# A nanobody against a winged helix-turn-helix domain

A leucine on the face of a helix marked the middle of this site, with side chains from both CDR1 and CDR2 of the starting nanobody gathered around it. It belongs to our target, a winged helix-turn-helix domain-containing protein from Betaproteobacteria.

The target sequence: MPSQRTARVGAQAVDLTVTEFNLLEYLLRNADRAVSKDDLSLQVLGRPRMPYDRSLDVHVGNLRQKLSAAGAPESMIATVWGFGYRLDAQQAE

The starting nanobody: DVQLQASGGGSVQAGGSLRLSCVASQNLLLFKTVGWYRQVPGSQRERVALIDNVVTLYAGSVEGRFTISRDNAKNSIYLQMNNLKPEDSAVYYCRAYKSGGYWGQGTQVTVSS

Folding the sequences together gives this model.
Amino acid sequence: MPSQRTARVGAQAVDLTVTEFNLLEYLLRNADRAVSKDDLSLQVLGRPRMPYDRSLDVHVGNLRQKLSAAGAPESMIATVWGFGYRLDAQQAE
Amino acid sequence: DVQLQASGGGSVQAGGSLRLSCVASQNLLLFKTVGWYRQVPGSQRERVALIDNVVTLYAGSVEGRFTISRDNAKNSIYLQMNNLKPEDSAVYYCRAYKSGGYWGQGTQVTVSS
């Protein structure tokens, strides 16, 4: 069957993995604040974040690349160094 | 505080269409992400659709049939529901996110076979 989850940038469909979709969805629900890597690991990957575990950062990188390829601003997902990630606002235009 | 007023629910036969509306009491531009959720009795609310200025997400069960939109000039959030199925029957809630999201009052959608 076709994809059970759909993400779009404008009219452009974006083919996300389940993890990438859940990551984006979680960031969207928390768009006004930074979300810690610990929270993202627990809520999106389903496990506590361990020292030197880079899998979350890899998923964020892949998600950024797919969104940018579909026309999203390159800065849409901001890194908050030492803490986690934030969906950057593009609301006020 | 923001207040959200949802409307547009009703009864429709399978295959039909409905358009839900949700009007915000404050400037909708204050909310980066808005969305629609639905709930059947005895279950938790499930996400139907989310939208910000760039990205739109849909639950797989409604993909291709439902369209979320926002009209910031009218402080309104919409859900166009086409090709409705009995399993779409639920109370639908709108939500706006700023420092911990806000819920609207629900509107009942009933789809009969």

Every structure and binding outcome here came from computer prediction, not from experiment. Numbering runs sequentially along each chain and follows no antibody scheme.

That leucine was the target's Leu28. The binder's CDR2 lay against it while pairing, backbone to backbone, with the target strand around Thr6 and Arg8. CDR1 reached the target's Ala31, and CDR3 met its Arg29 and Asp32. We will compare each variant with the incumbent, the best design up to that point.

## Tyrosine at 57, isoleucine at 97

We began with tyrosine in place of Leu57 and isoleucine in place of Tyr97. The binder's Leu57 had nestled among the target's Ala7, Phe21, Leu24, Glu25 and Leu28, while Tyr97 rested on Arg29. Predicted affinity decreased sharply. No reliable pose emerged; crowding at 57, loss of the ring at 97, or both could have been responsible.

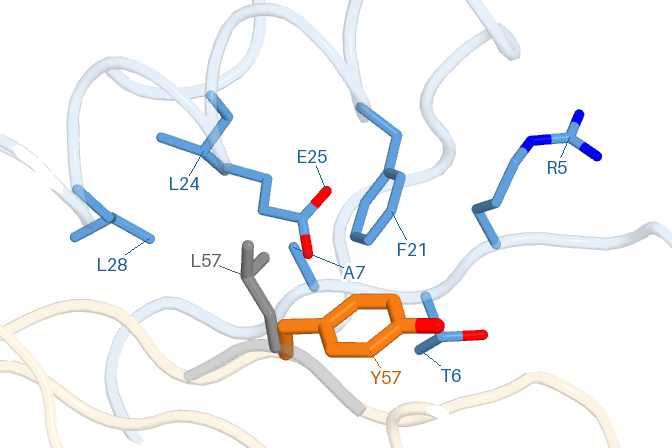
Tyrosine in place of Leu57 near the target's Ala7, Phe21, Leu24 and Leu28, with the old side chain gray, the new one orange and target residues blue. Only one of the repeated predictions is pictured each time, with dashes for its possible hydrogen bonds; the text counts only contacts that most of the models share.

## Glutamine at 56, asparagine at 58

Next came glutamine in place of Thr56 and asparagine in place of Tyr58, whose backbones had hydrogen-bonded to the target's Arg8 and Thr6, respectively. The variant underperformed in silico. Both bonds survived, so the contacts left the loss unexplained, though asparagine generally suits strands less well than tyrosine.

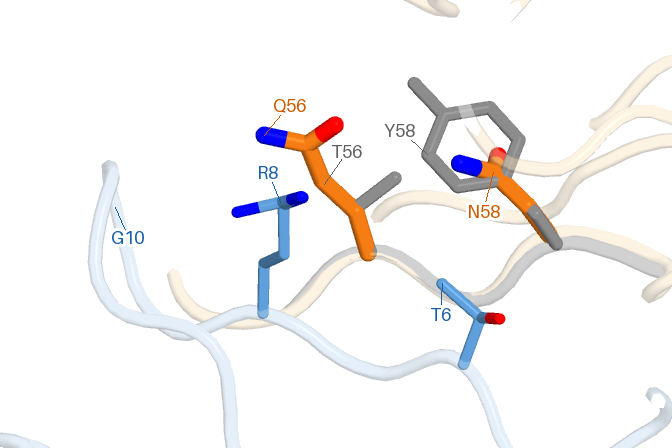
Glutamine in place of Thr56 and asparagine in place of Tyr58, with target Thr6, Arg8 and Gly10.

## Histidine at 32, isoleucine at 52

This variant had histidine in place of Lys32 and isoleucine in place of Asp52. The lysine had hydrogen-bonded to the target's Ala31 backbone and touched Ala31 and Ala89; the aspartate lay against Leu28. It came out far behind in the prediction. Without a trustworthy pose, neither mutation could be singled out.

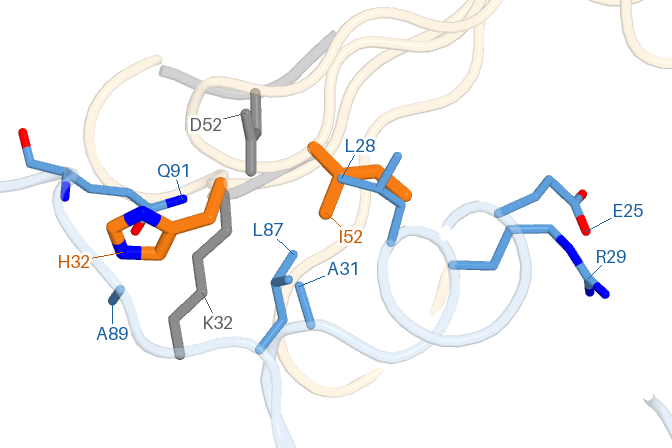
Histidine in place of Lys32 and isoleucine in place of Asp52, overlaid on the incumbent's pose near target Leu28, Ala31 and Ala89.

## Glutamine at 97

Here the sole mutation was glutamine in place of Tyr97, the ring lying on the target's Arg29. The result was a much poorer predicted binder. Its placement was uncertain, suggesting that a flat aromatic face against the arginine had helped anchor the complex.

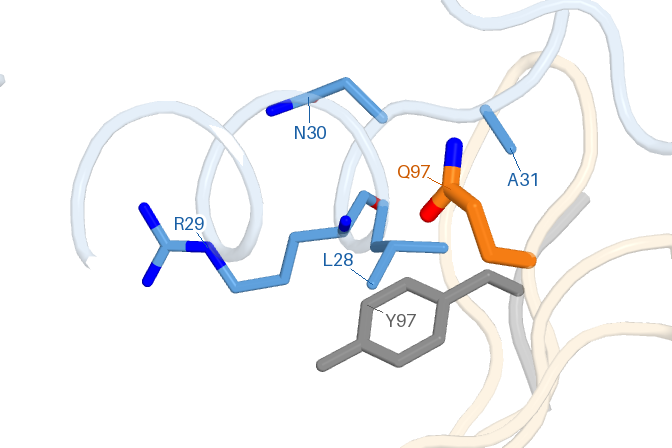
Glutamine in place of Tyr97, with target Leu28, Arg29 and Asn30.

## Leucine at 31

What about leucine in place of Phe31, a CDR1 residue with no lasting target contact? Predicted affinity was essentially unchanged. The leucine stayed clear of the target too, and the incumbent remained.

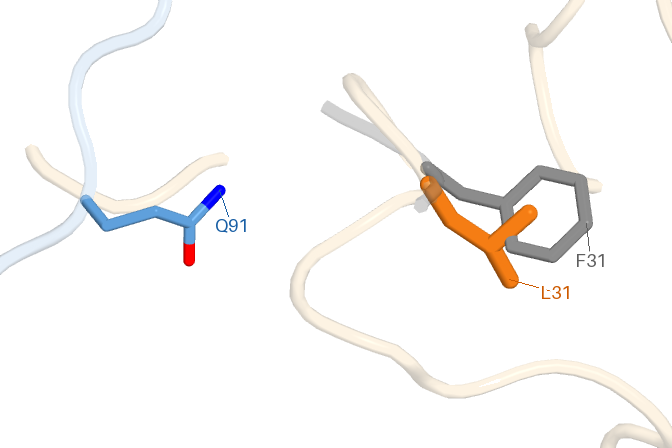
Leucine in place of Phe31, with target Gln91.

## Isoleucine at 57, lysine at 97

Then came isoleucine in place of Leu57, in the patch by the target's Phe21 and Leu28, with lysine in place of Tyr97, on Arg29. The pair underperformed badly in silico. No dependable pose was found. Lysine was the likelier cause, since it removed the ring and brought positive charge toward an arginine.

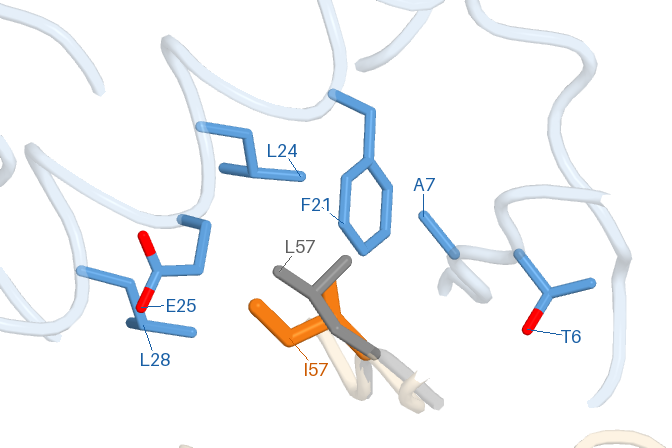
Isoleucine in place of Leu57, with target Ala7, Phe21, Leu24 and Leu28.

## Valine at 33, aspartate at 50

This variant carried valine in place of Thr33 and aspartate in place of Leu50. The threonine had touched the target's Leu28 and hydrogen-bonded to its backbone; Leu50 only grazed Glu25, Leu28 and Arg29. Predicted affinity decreased steeply. Val33 still touched Leu28 but lacked the hydroxyl for that bond, and Asp50 put a charge beside the same greasy residue. Either could have outweighed new hydrogen bonds to the target's tail.

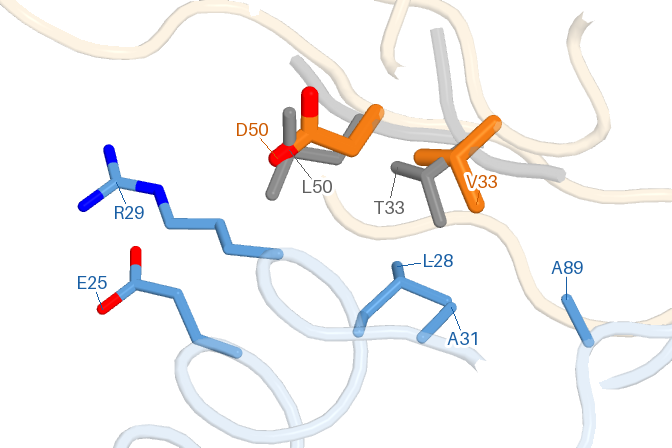
Valine in place of Thr33 and aspartate in place of Leu50, with target Glu25, Leu28 and Arg29.

## Isoleucine at 32, aspartate at 56

Isoleucine in place of Lys32, which had bonded to the target's Ala31, arrived with aspartate in place of Thr56, the backbone partner of Arg8. This was a far poorer predicted binder. It had no convincing pose. Isoleucine's side chain cannot donate a hydrogen bond and aspartate is a weak strand former, so both were suspects.

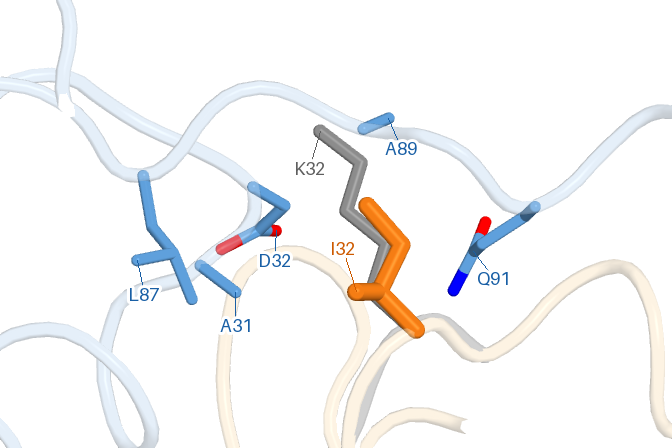
Isoleucine in place of Lys32, overlaid on the incumbent's pose near target Ala31, Asp32 and Ala89.

## Isoleucine at 54, phenylalanine at 97

Now take isoleucine in place of Val54 and phenylalanine in place of Tyr97. The valine had touched the target's Ala72, Pro73 and Met76 and paired with Gly10's backbone; the tyrosine lay on Arg29. The prediction came out about level, leaving the incumbent standing. Ile54 kept the backbone bond and leaned on Val9 and Pro73. Phe97 still covered Arg29, suggesting that the hydroxyl was dispensable.

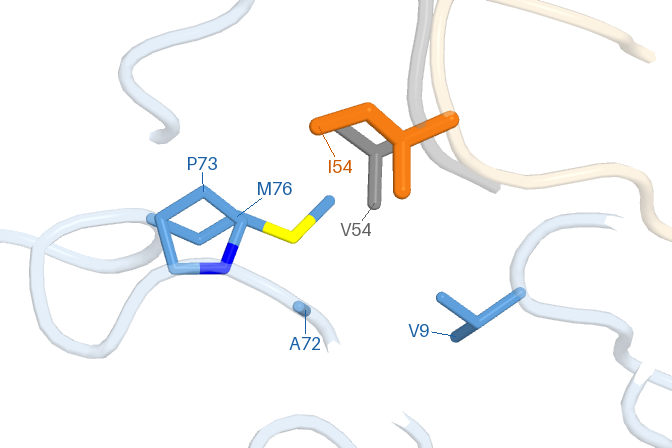
Isoleucine in place of Val54, with target Val9, Ala72, Pro73 and Met76.

## Asparagine at 31, tyrosine at 53

Here we had asparagine in place of Phe31, which made no stable target contact, and tyrosine in place of Asn53, which brushed the target's Gln91. The variant fell far behind in the prediction. Both new residues engaged the tail around Gln91, while the binder's Lys32 lost its packing against Ala31 and Ala89. Contact with a probably flexible tail may have been a poor exchange.

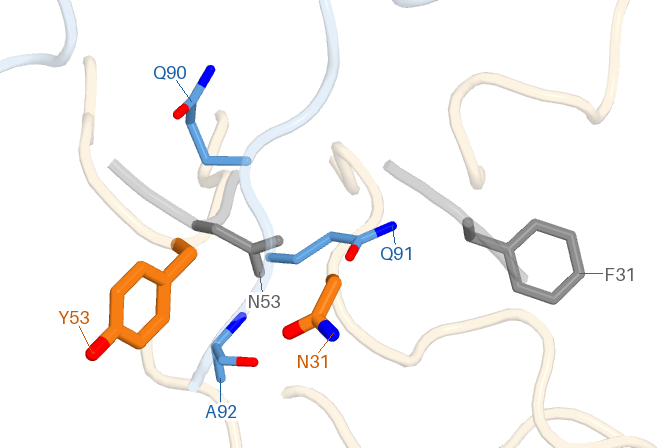
Asparagine in place of Phe31 and tyrosine in place of Asn53, with target Gln90, Gln91 and Ala92.

## Arginine at 58

With arginine in place of Tyr58, the backbone partner of the target's Thr6, predicted affinity decreased. The backbone bond persisted, but the new charge sat near the target's Arg8. Repulsion was plausible, though the earlier asparagine variant hinted that losing tyrosine might itself be costly.

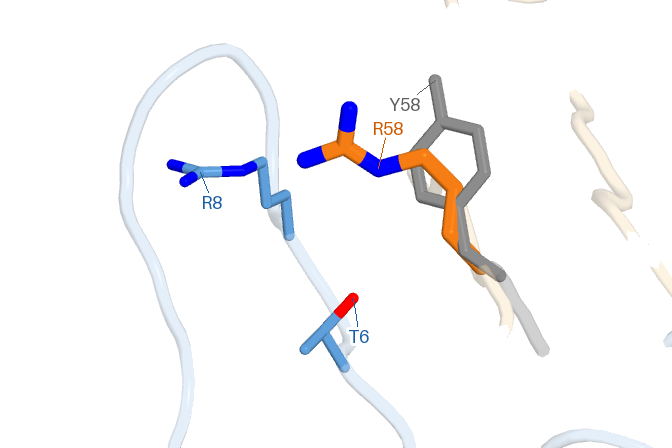
Arginine in place of Tyr58, with target Thr6 and Arg8.

## Serine at 56, glycine at 99

Next were serine in place of Thr56, paired with the target's Arg8, and glycine in place of Ser99, which had bonded to Asp32 through both backbone and side chain. This variant outperformed the incumbent in silico and replaced it. Both backbone bonds remained, while the side-chain bond disappeared. The contacts did not explain the gain, and neither mutation could claim it alone.

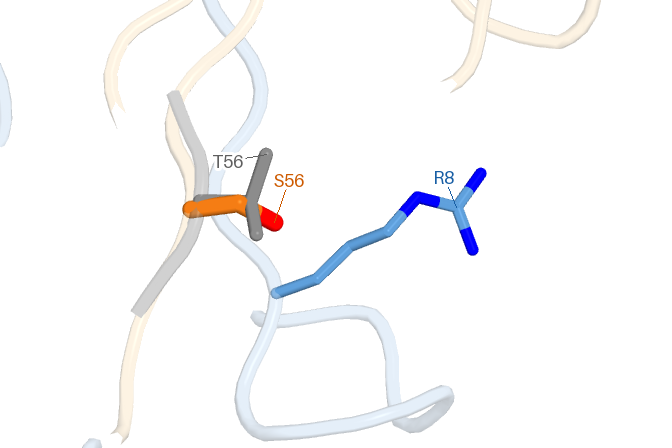
Serine in place of Thr56, with target Arg8.

## Asparagine at 97, arginine at 99

On that background came asparagine in place of Tyr97 and arginine in place of Gly99, the residues meeting the target's Arg29 and Asp32. Predicted affinity decreased greatly. Asn97 bonded to Arg29's backbone, apparently a poor substitute for a ring. Arg99, despite its complementary charge, never settled on Asp32, and the backbone bond there was lost.

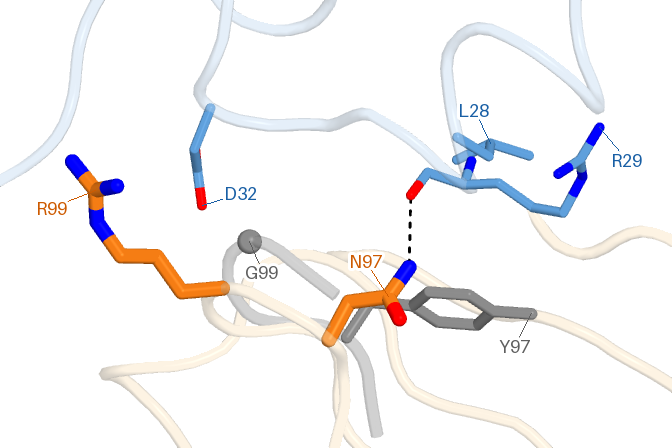
Asparagine in place of Tyr97 and arginine in place of Gly99, with target Leu28, Arg29 and Asp32.

## Isoleucine at 57

Isoleucine in place of Leu57, in the patch around the target's Phe21, returned by itself. It was a better predicted binder and became the incumbent. Ile57 touched the same residues, and the binder's Arg47 no longer sat close to the target's Arg5. A branched, strand-favoring side chain may have fitted better. This also pointed to Lys97 as the trouble in the earlier pairing.

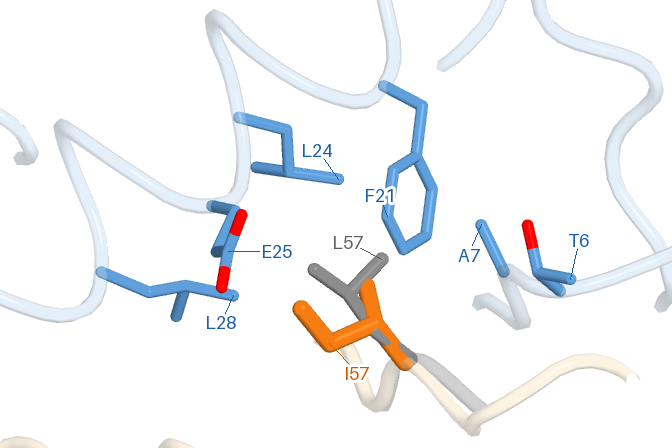
Isoleucine in place of Leu57, among target Ala7, Phe21, Leu24, Glu25 and Leu28.

## Glycine at 53

Glycine in place of Asn53, which had skimmed the target's Gln91, left predicted affinity about the same and was not kept. Gly53 hardly touched the target, while neighboring Val54 traded the target's Ala72 and Pro73 for Val9, apparently an even exchange.

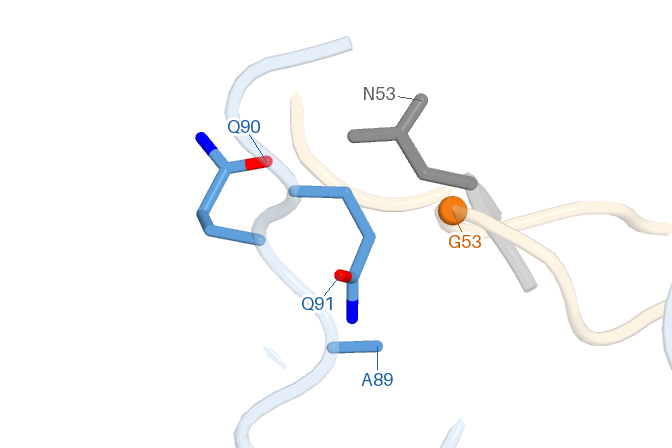
Glycine in place of Asn53, with target Ala89, Gln90 and Gln91.

## Arginine at 32

Consider arginine in place of Lys32, which had bonded to the target's Ala31 backbone. The variant tied with the incumbent in silico and was set aside. Arg32 still touched Ala31 but bonded to Leu87's backbone, suggesting that either long, positive side chain could find a partner here.

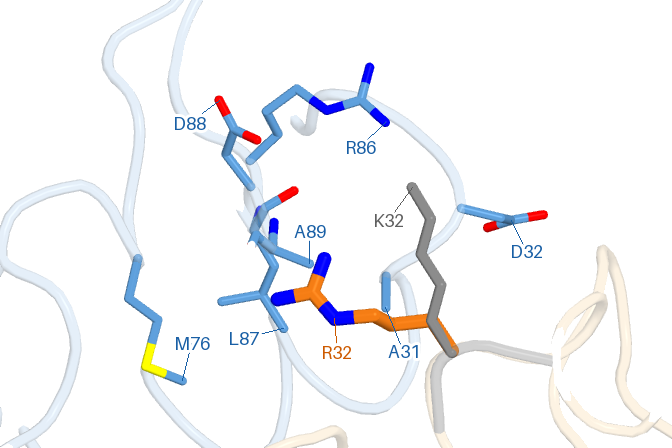
Arginine in place of Lys32, with target Ala31, Arg86, Leu87 and Asp88.

## Methionine at 29

Methionine in place of the binder's Leu29, which had no regular target contact, made no appreciable difference to the prediction. The methionine also stayed out of the interface, and leucine was retained.

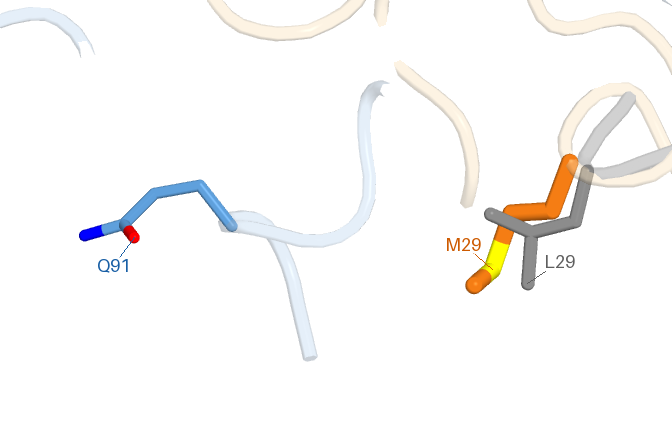
Methionine in place of Leu29, with target Gln91.

## Serine at 52, phenylalanine at 97

This variant combined serine in place of Asp52, against the target's Leu28, with phenylalanine in place of Tyr97, against Arg29. It came out ahead in the prediction and took over as incumbent. Phe97 preserved the ring contact, while Ser52 only brushed Leu28, Met76 and Leu87. Removing a charge from those hydrophobic surroundings may have helped, but neither mutation was tried alone.

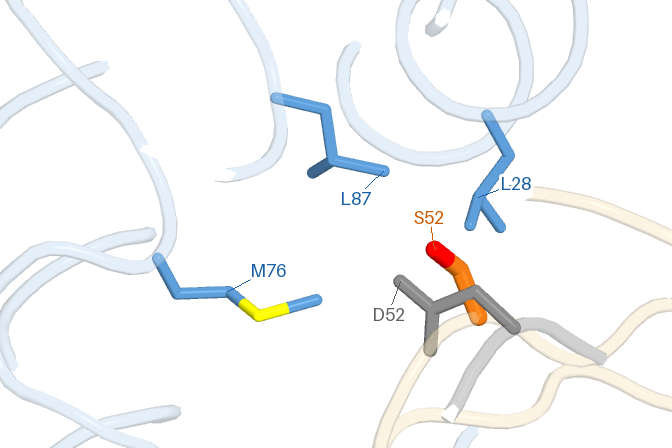
Serine in place of Asp52, with target Leu28, Met76 and Leu87.

## Leucine at 99

With leucine in place of Gly99, whose backbone bonded to the target's Asp32, predicted affinity held steady. The bond survived, suggesting that it mattered more than side-chain size. Glycine stayed.

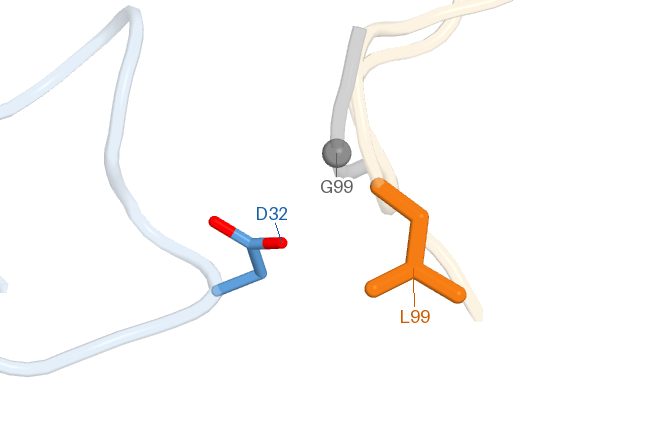
Leucine in place of Gly99, with target Asp32.

## What this target wants

The best design carried Ser52, Ser56, Ile57, Phe97 and Gly99. It was a far better predicted binder than the start, with a confidently modelled interface.

Its sequence: DVQLQASGGGSVQAGGSLRLSCVASQNLLLFKTVGWYRQVPGSQRERVALISNVVSIYAGSVEGRFTISRDNAKNSIYLQMNNLKPEDSAVYYCRAFKGGGYWGQGTQVTVSS

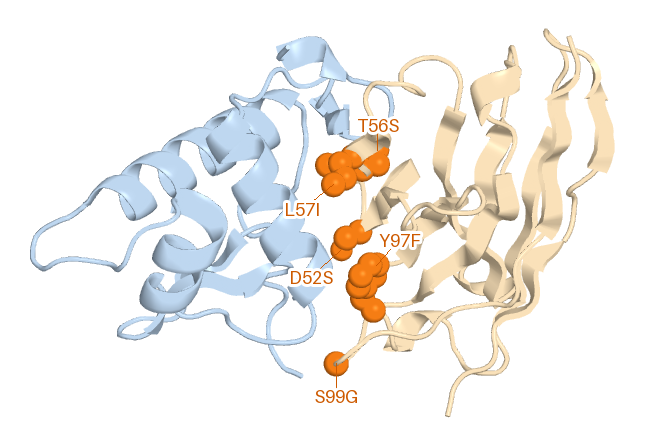
The final complex, with the target pale blue, the binder pale orange and side chains that differ from the start as orange spheres.

The predictions favored a CDR2 that paired with the target's strand through binder positions 54, 56 and 58, with a small residue at 56 and tyrosine at 58. Isoleucine was preferred at 57, against the target's Phe21, Leu24 and Leu28. The binder's Val54 and Val55 extended that hydrophobic contact, and the best design had small, neutral serine at 52.

Around this core, the predictions favored an aromatic ring at 97 against the target's Arg29, and a backbone bond from 99 to Asp32. The binder's Thr33 bonded to Leu28's backbone, while 32 accepted lysine or arginine, with lysine finally forming a salt bridge to the target's Asp88. Framework residues Arg47 and Glu63, never varied, made salt bridges to the target's Glu25 and Arg8.

Above all, the predictions argued against losing the ring at 97, and against arginine at 58. More tentatively, because these mutations came in pairs, they disfavored acidic side chains beside the target's Leu28, shorter residues at 32, and trading established contacts for a hold on the target's tail.